Scientist: The target is UPF0122 protein HEPPS_02230 from Candidatus Hepatoplasma crinochetorum.

Target sequence: MNIKKINKLSKLTKYFDLYKLLLTEKQQQLFELYYFKDYSLTEIASFHNVSRTSVYDILKTAERNLVDLENKLKLNEINEELIKLIDKIEDKKLRDDFFNLLKKY

Starting minibinder: SRRDELAEEEFPGLLKIKERALSDKEVREAFRRFILAFVEFVREGNSEGSEELKKRVARAYRDFKKAALRLGARDIREERRRR

In silico complex, binder last:
Amino acid sequence: MNIKKINKLSKLTKYFDLYKLLLTEKQQQLFELYYFKDYSLTEIASFHNVSRTSVYDILKTAERNLVDLENKLKLNEINEELIKLIDKIEDKKLRDDFFNLLKKY
Amino acid sequence: SRRDELAEEEFPGLLKIKERALSDKEVREAFRRFILAFVEFVREGNSEGSEELKKRVARAYRDFKKAALRLGARDIREERRRR
């Protein structure tokens, strides 16, 4: 597995954590099965009694929606900038408090 | 404002993001409130009395995130109606 593919997966899962409530329920379910539970397209298709092509199309739409939401809303970019600023705070307890804030919300 | 200028001096990257992503008035105002609360807590968040400041920062961040997600939901609905 190459670094570019690992980075793409990491970005998509971060976007999903931020934006999943804006996806349809089916998009959320299939995304979780594929990216978090590591089921194949064929297994997911069997579970839902649909074609493999239908699962693939739904996943690609979900991925495109997540990328589009980040392009418009920049919540991940903002969080990454906040992390850089928080890392510069010398007080460890204060840093930990802010990191926990970002994770919780 | 004066507080906006101080936040720009200490956290310039965060205010730069506001211009690219935050065209909506409600989202910009919520982000501004969050950044100002964040800066205040960093400056004055010692161990004494810091719990109330933490709650204010947490609420402001939550409000900002909710406003951004409402904008995203609205844009999705508008895109579907145009089709």
């Amino acid at each position: 597995m190459n670094i570019k593919k690992i980075n793409k997966l990491s970005k998509l899962t971060k976007y999903f954590d931020l934006y999943k409530l804006l996806l349809t329920e089916k998009q959320q379910q299939l995304f979780e099965l594929y990216y978090f539970k590591d089921y194949s397209l064929t297994e997911i298709a069997s579970f839902h009694n649909v074609s493999r092509t239908s699962v693939y199309d739904i996943l690609k739409t979900a991925e495109r929606n997540l990328v589009d939401l980040e392009n418009k809303l920049k919540l991940n970019e903002i969080n990454e900038e906040l992390i850089k600023l928080i890392d510069k705070i010398e007080d460890k307890k204060l840093r930990d408090d802010f990191f926990n804030l970002l994770k919780k919300y | 404002s004066r507080r906006d200028e101080l936040a720009e001096e200490e956290f310039p990257g965060l205010l730069k993001i506001k211009e690219r992503a935050l065209s909506d008035k409600e989202v910009r105002e919520a982000f501004r409130r969050f950044i100002l609360a964040f800066v205040e807590f960093v400056r004055e968040g010692n161990s004494e009395g810091s719990e109330e400041l933490k709650k204010r920062v947490a609420r402001a961040y939550r409000d900002f995130k909710k406003a951004a997600l409402r904008l995203g939901a609205r844009d999705i609905r508008e895109e579907r109606r145009r089709r």

Colleague: All the structures and binding effects here are computed predictions, and none has been measured.

Scientist: What happens with I to F at position 17 and F to P at position 34 of the binder?

Colleague: The variant ranks worse, with no reliable binding pose. I17 lies against target I78 and E81, and F34 against target L82. Phenylalanine may crowd the first site, while proline removes an aromatic ring and probably disrupts helix 3.

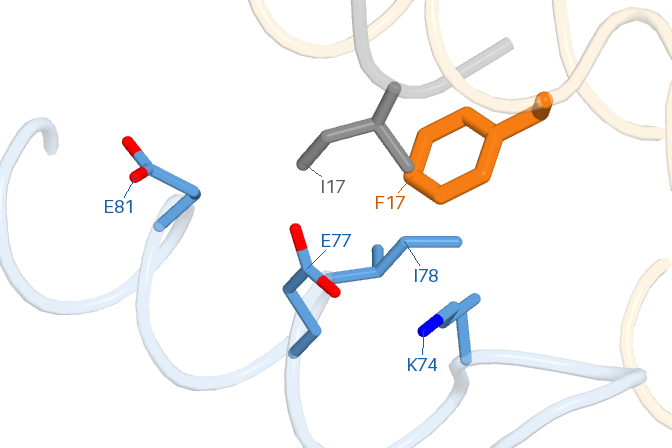
I to F at 17, overlaid on the earlier pose near target I78 and E81, with the old side chain gray, the new orange and target residues blue. Only one of the repeated predictions is pictured each time, with dashes for its possible hydrogen bonds; the description keeps to bonds found in a majority of the models.

Scientist: And I to V at position 17, with F to R at position 38?

Colleague: It is a poorer predicted binder, again without a dependable pose. Valine shortens the reach toward target I78. F38 rests against target I86 and F98, a nonpolar patch where arginine's charge is probably costly to bury.

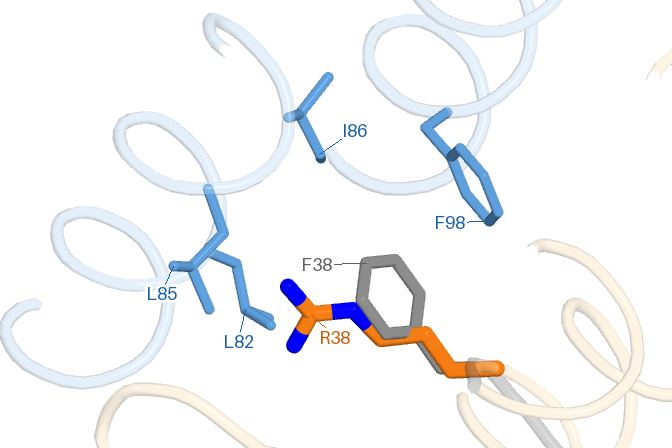
F to R at 38, overlaid on the earlier pose near target I86 and F98.

Scientist: In helix 4, how about L to V at position 71 and I to G at position 76?

Colleague: This ranks worse, and its placement is uncertain. L71 meets target L73, while I76 grazes target L22 and L69. Both mutations remove nonpolar surface, and glycine may also loosen the helix.

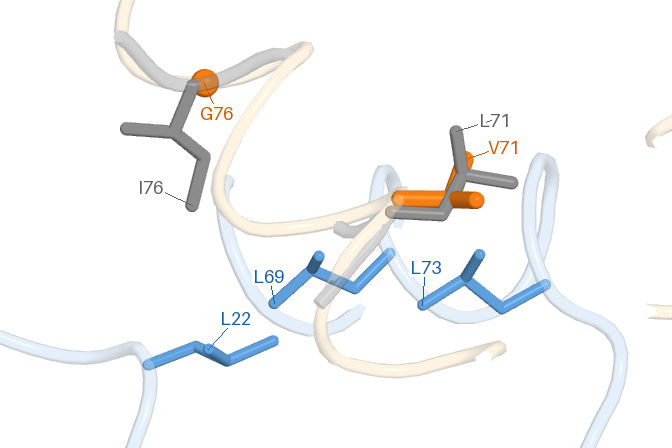
L to V at 71 and I to G at 76, with target L22, L69 and L73.

Scientist: What about L to R at position 14 and F to Y at position 41?

Colleague: The pair is predicted to diminish binding, and no trustworthy pose emerges. L14 contacts target L85, and F41 contacts target L94 and F98. Adding a charge and a hydroxyl may be unfavorable among such oily neighbors.

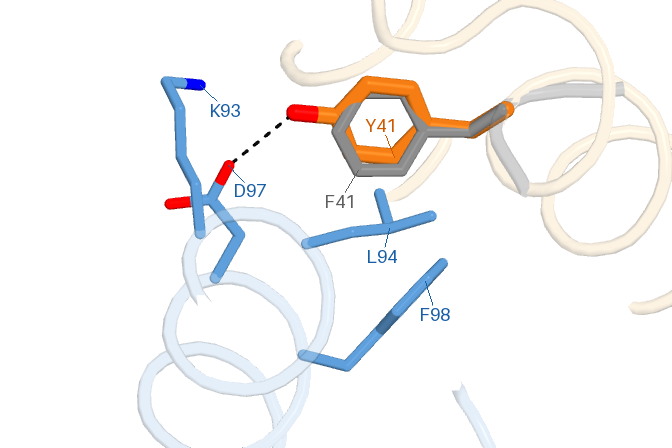
F to Y at 41, with target L94 and F98.

Scientist: Suppose we take R to V at position 20 and A to L at position 58?

Colleague: The variant ranks worse, with the pose unresolved. Valine cannot form R20's salt bridge to target E77. A58 only brushes target L101 and Y105, but that need not mean there is room for leucine.

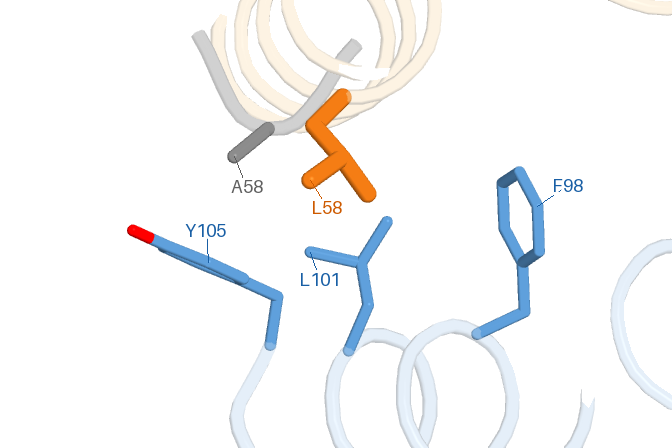
A to L at 58, with target L101 and Y105.

Scientist: How do F to L at position 41 and E to R at position 79 fare?

Colleague: The modelled interface improves greatly, making this the running best. L41 keeps the contacts with target L94 and F98 using a smaller side chain. E79 only skims target K72, whereas R79 forms a salt bridge with target D68. Binder N46 also reaches target K93, while binder K54 loses close contact with target D97. Better fit and charge pairing are both plausible, but their shares cannot be separated.

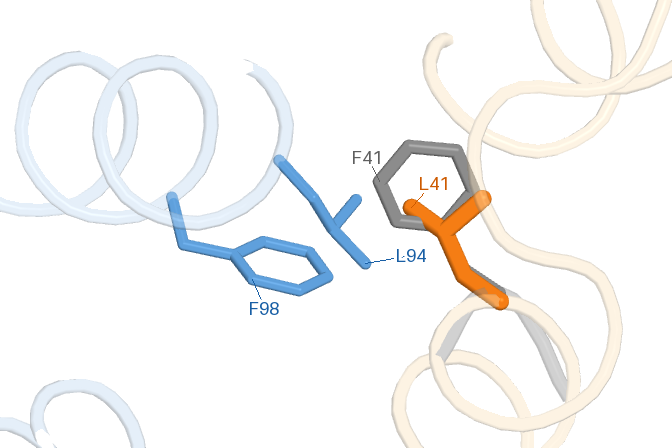
F to L at 41, with target L94 and F98.

Scientist: From there, what do L to P at position 22 and R to H at position 62 do?

Colleague: The variant ranks about the same and is not kept. In the loop, P22 settles against target L73, which leucine hardly reaches. H62 gives up most of arginine's contact with target Y105, so a gain and a loss may cancel.

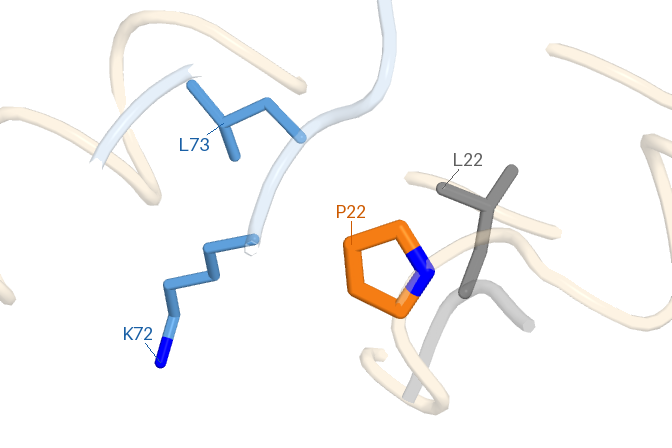
L to P at 22, with target K72 and L73.

Scientist: And A to S at position 68, with I to S at position 76?

Colleague: Predicted binding is essentially unchanged, so the running best stays. S68 is small enough to sit against target L75 as alanine does. S76 loses most of isoleucine's contact with target L22 and L69, suggesting that contact is dispensable here.

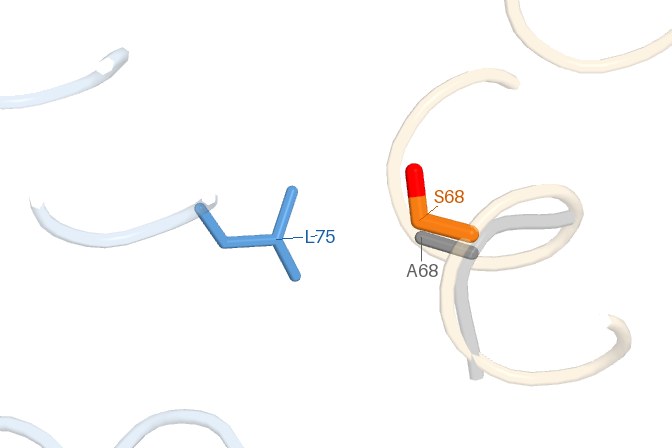
A to S at 68, with target L75.

Scientist: What comes of R to E at position 62 and K to R at position 65?

Colleague: The modelled interaction gets much weaker. Both still contact target Y105: E62 adds a hydrogen bond, and R65 retains lysine's bond to the backbone. Binder N46 loses target K93, but the contacts do not explain so large a drop.

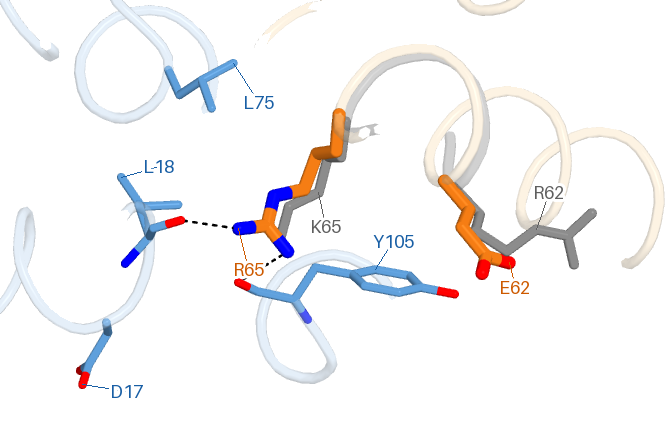
R to E at 62 and K to R at 65, with target L75 and Y105.

Scientist: What about R to L at position 20, together with L to P at position 22?

Colleague: This is a better predicted binder and becomes the running best. R20 has by now no stable target contact, whereas L20 lies against target E77 and I78, and P22 meets target L73. Binder K16 gains a salt bridge to target E81 and binder I17 reaches target L82, while binder F11 and L14 leave target L85. The added nonpolar contact probably helps, though neither mutation is tested alone.

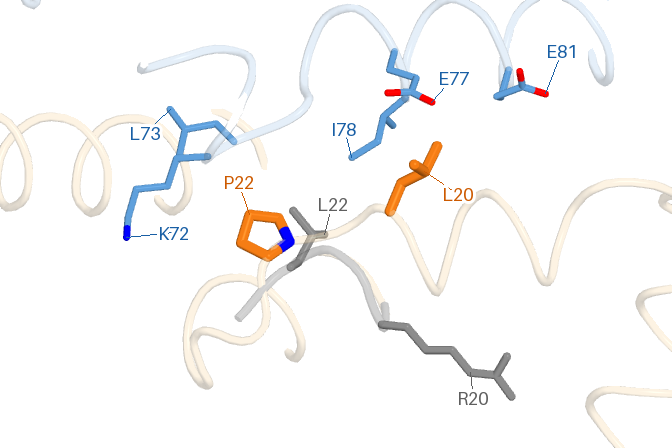
R to L at 20 and L to P at 22 near target L73, E77 and I78, with the old binder overlaid on the new pose.

Scientist: On that design, how do K to L at position 16 and F to H at position 38 perform?

Colleague: They rank far worse, leaving no credible pose. Leucine cannot keep the salt bridge to target E81, although it removes a like charge near target K84. Histidine, like arginine earlier, may be too polar to replace F38 against target L85, I86 and F98.

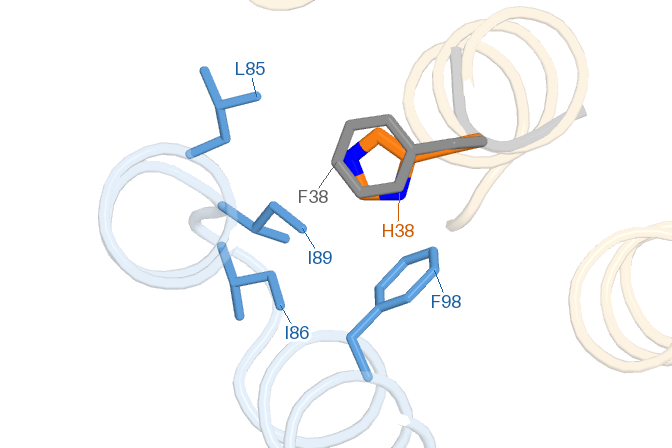
F to H at 38, with target L85, I86 and F98.

Scientist: And V to A at position 42, with R to E at position 77?

Colleague: The ranking holds about level, and neither is retained. Alanine keeps only faint contact with target I89 and F98, where valine fits closely. Binder position 77 has no lasting target contact with either charge, which may explain its tolerance.

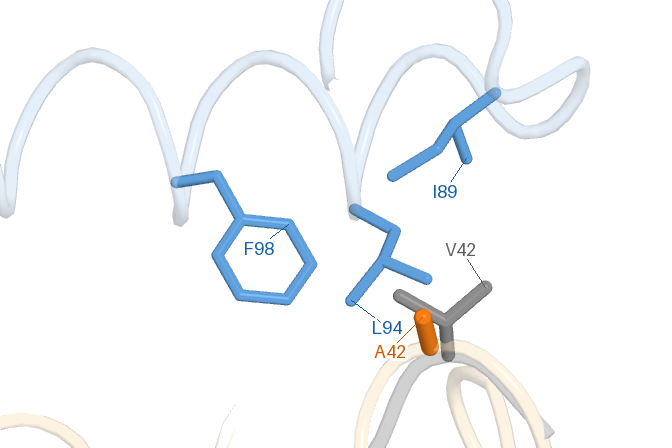
V to A at 42, with target I89, L94 and F98.

Scientist: What follows from A to R at position 68 and D to E at position 75?

Colleague: The modelled interface deteriorates sharply. R68 still touches target L75 and adds a hydrogen bond to the backbone of target L73, while E75 preserves the salt bridge to target K72. However, binder K16 loses its bridge to target E81, and P22 leaves target L73. Bulk where alanine and serine fit may displace these neighbors, though E75 could contribute too.

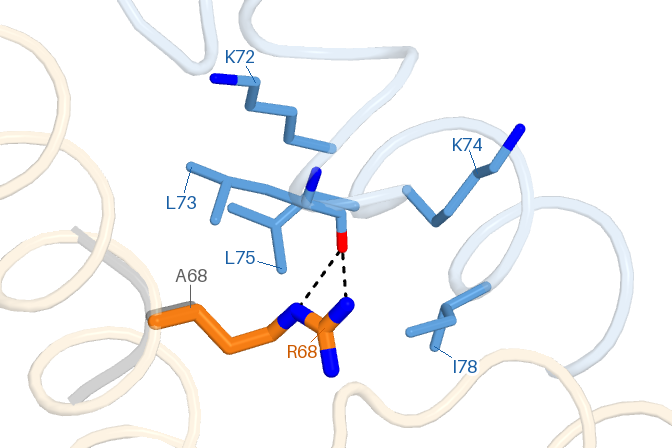
A to R at 68, with target L73 and L75.

Scientist: What if V to A at position 42 is paired with R to H at position 62?

Colleague: The modelled interaction stays comparable, and the running best stands. A42 keeps target F98 but loses target I89. H62 rests against target Y105 without arginine's hydrogen bond. Binder F11 and L14 regain target L85, perhaps compensating.

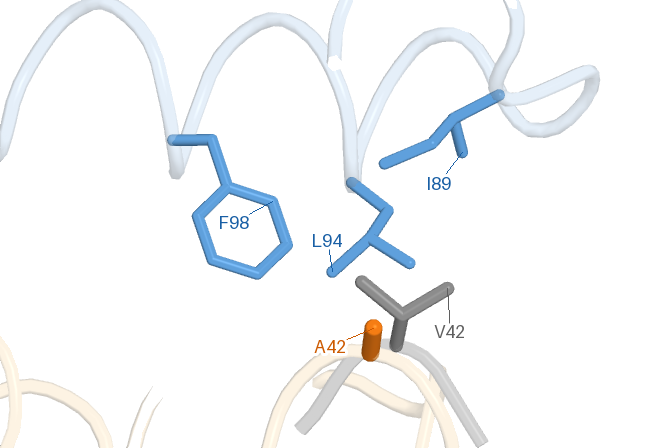
V to A at 42, with target I89 and F98.

Scientist: How about L to F at position 41 and R to H at position 79?

Colleague: These are predicted to diminish binding substantially. F41 adds target D97 to its contacts with target L94 and F98, but H79 loses the salt bridge to target D68 and only grazes target K72. This supports keeping L41 and R79 together, without showing which matters more.

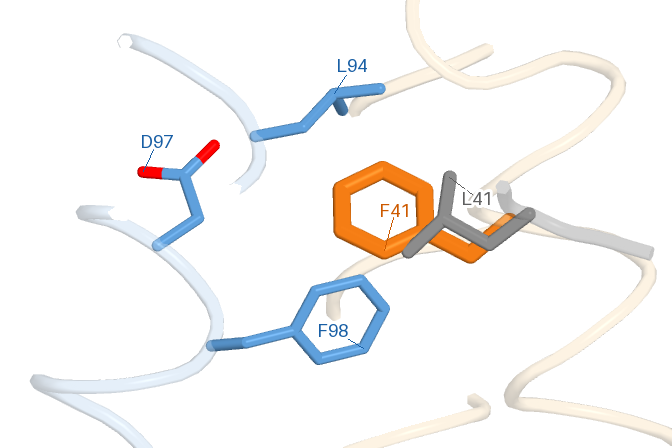
L to F at 41, with target L94, D97 and F98.

Scientist: And P to K at position 12, with K to W at position 54?

Colleague: The variant ranks worse. K12 loses the loop's light touch on target L85 and K88. W54 spreads across target L94, D97, F98 and L101, but gives up lysine's salt bridge to D97, and binder V42 loses target F98. The added surface may not repay those losses.

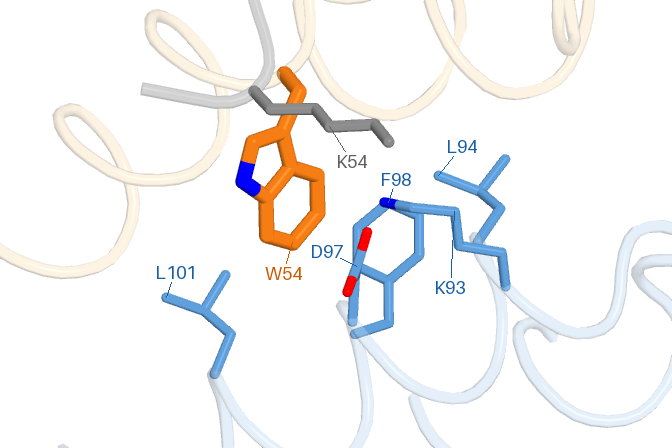
K to W at 54, with target L94, D97, F98 and L101.

Scientist: What do L to F at position 20 and R to K at position 62 give?

Colleague: A much poorer predicted binder. F20 keeps target E77 but trades target I78 for K74, so the ring may fit less well than leucine. K62 loses the hydrogen bond to target Y105, but histidine's tolerance there makes that loss an unlikely explanation by itself.

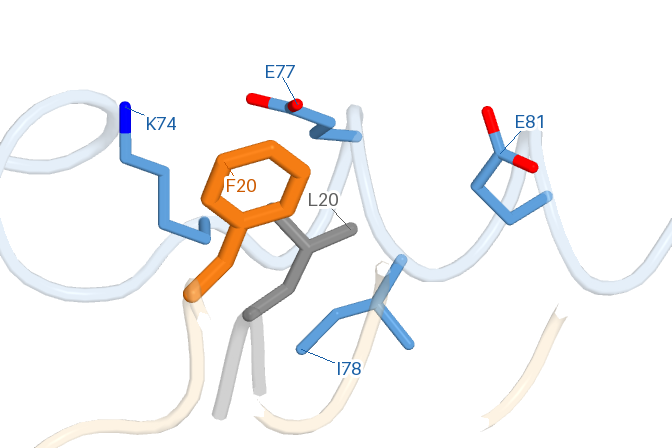
L to F at 20, with target K74, E77 and I78.

Scientist: What about F to Q at position 34 and L to M at binder position 69?

Colleague: The modelled interaction gets far weaker. M69 keeps target Y19 and adds target L22, but Q34 retains little of phenylalanine's contact with target L82. Binder I17 loses that leucine too, while binder F38 gains it at the expense of target L85. A polar side chain may unsettle this hydrophobic cluster.

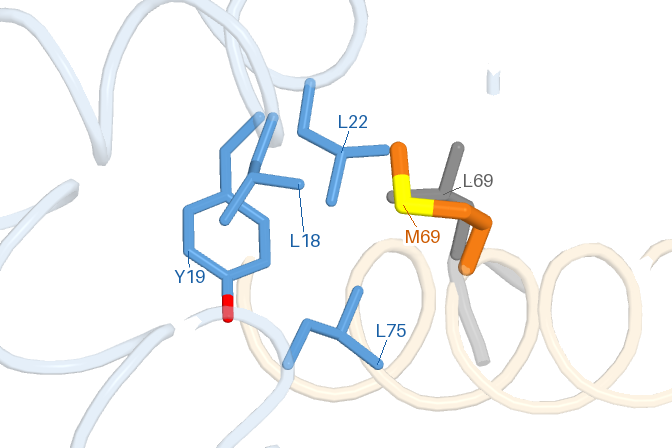
L to M at 69, with target Y19 and L22.

Scientist: And L to I at position 20, with P to I at position 22?

Colleague: This ranks worse. I20 keeps target E77 and I78 and adds target K74 and E81, while I22 contacts target I78 instead of L73. Losing the loop's hold on that leucine may matter, as may isoleucine's branching near the backbone in helix 2.

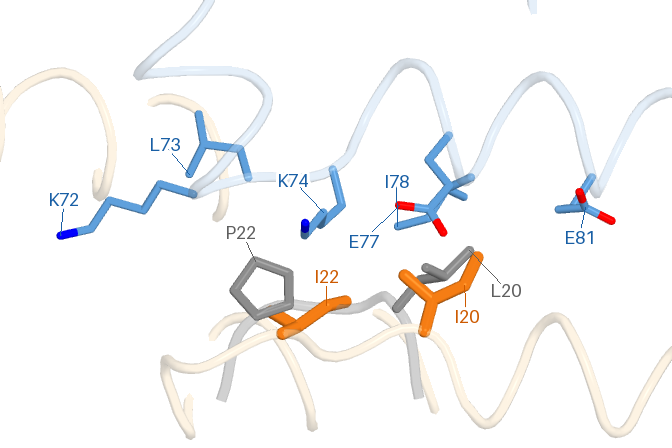
L to I at 20 and P to I at 22, with target L73, E77 and I78.

Scientist: Which design is best overall?

Colleague: The one carrying R to L at 20, L to P at 22, F to L at 41 and E to R at 79. It ranks far better than the start, with a confidently modelled interface.

Its sequence is: SRRDELAEEEFPGLLKIKELAPSDKEVREAFRRFILAFVELVREGNSEGSEELKKRVARAYRDFKKAALRLGARDIRERRRRR

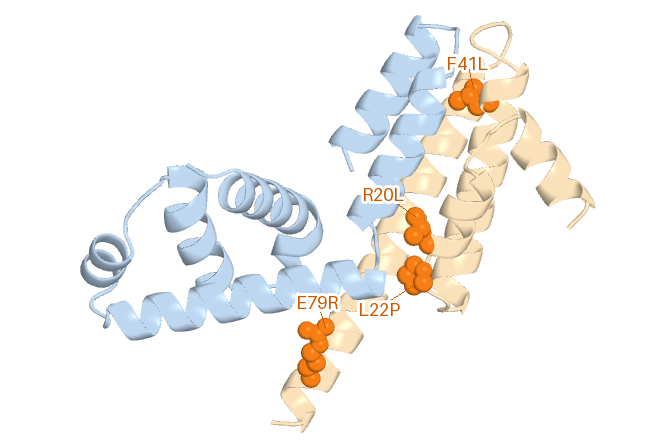
The final complex, with the target pale blue, the binder pale orange and side chains that differ from the start as orange spheres.

Scientist: What does this target want from a binder?

Colleague: The predictions favor a well-fitted hydrophobic center. Binder F31, F34 and F38 cover target I78, L82, L85, I86 and F98, supported by I17, with L41 against target L94 and F98. At one edge they favor leucine at binder position 20 beside target I78, together with proline at 22 beside target L73. On helix 4, binder F64 and a small residue at 68 meet target L75, while binder Y61 and K65 hydrogen-bond to target N79 and the backbone of target Y105.

Around that center, the best model pairs opposite charges: binder R79 with target D68, binder D75 with target K72, binder K16 with target E81, and binder K54 with target D97. Binder positions 42, 76 and 77 appear more forgiving.

Because the mutations come in pairs, these preferences are inferences. The predictions argue against polar residues at binder positions 34 and 38, proline within helix 3, bulky replacements at 20, 41 and 68, and trading a salt bridge simply for more contact area.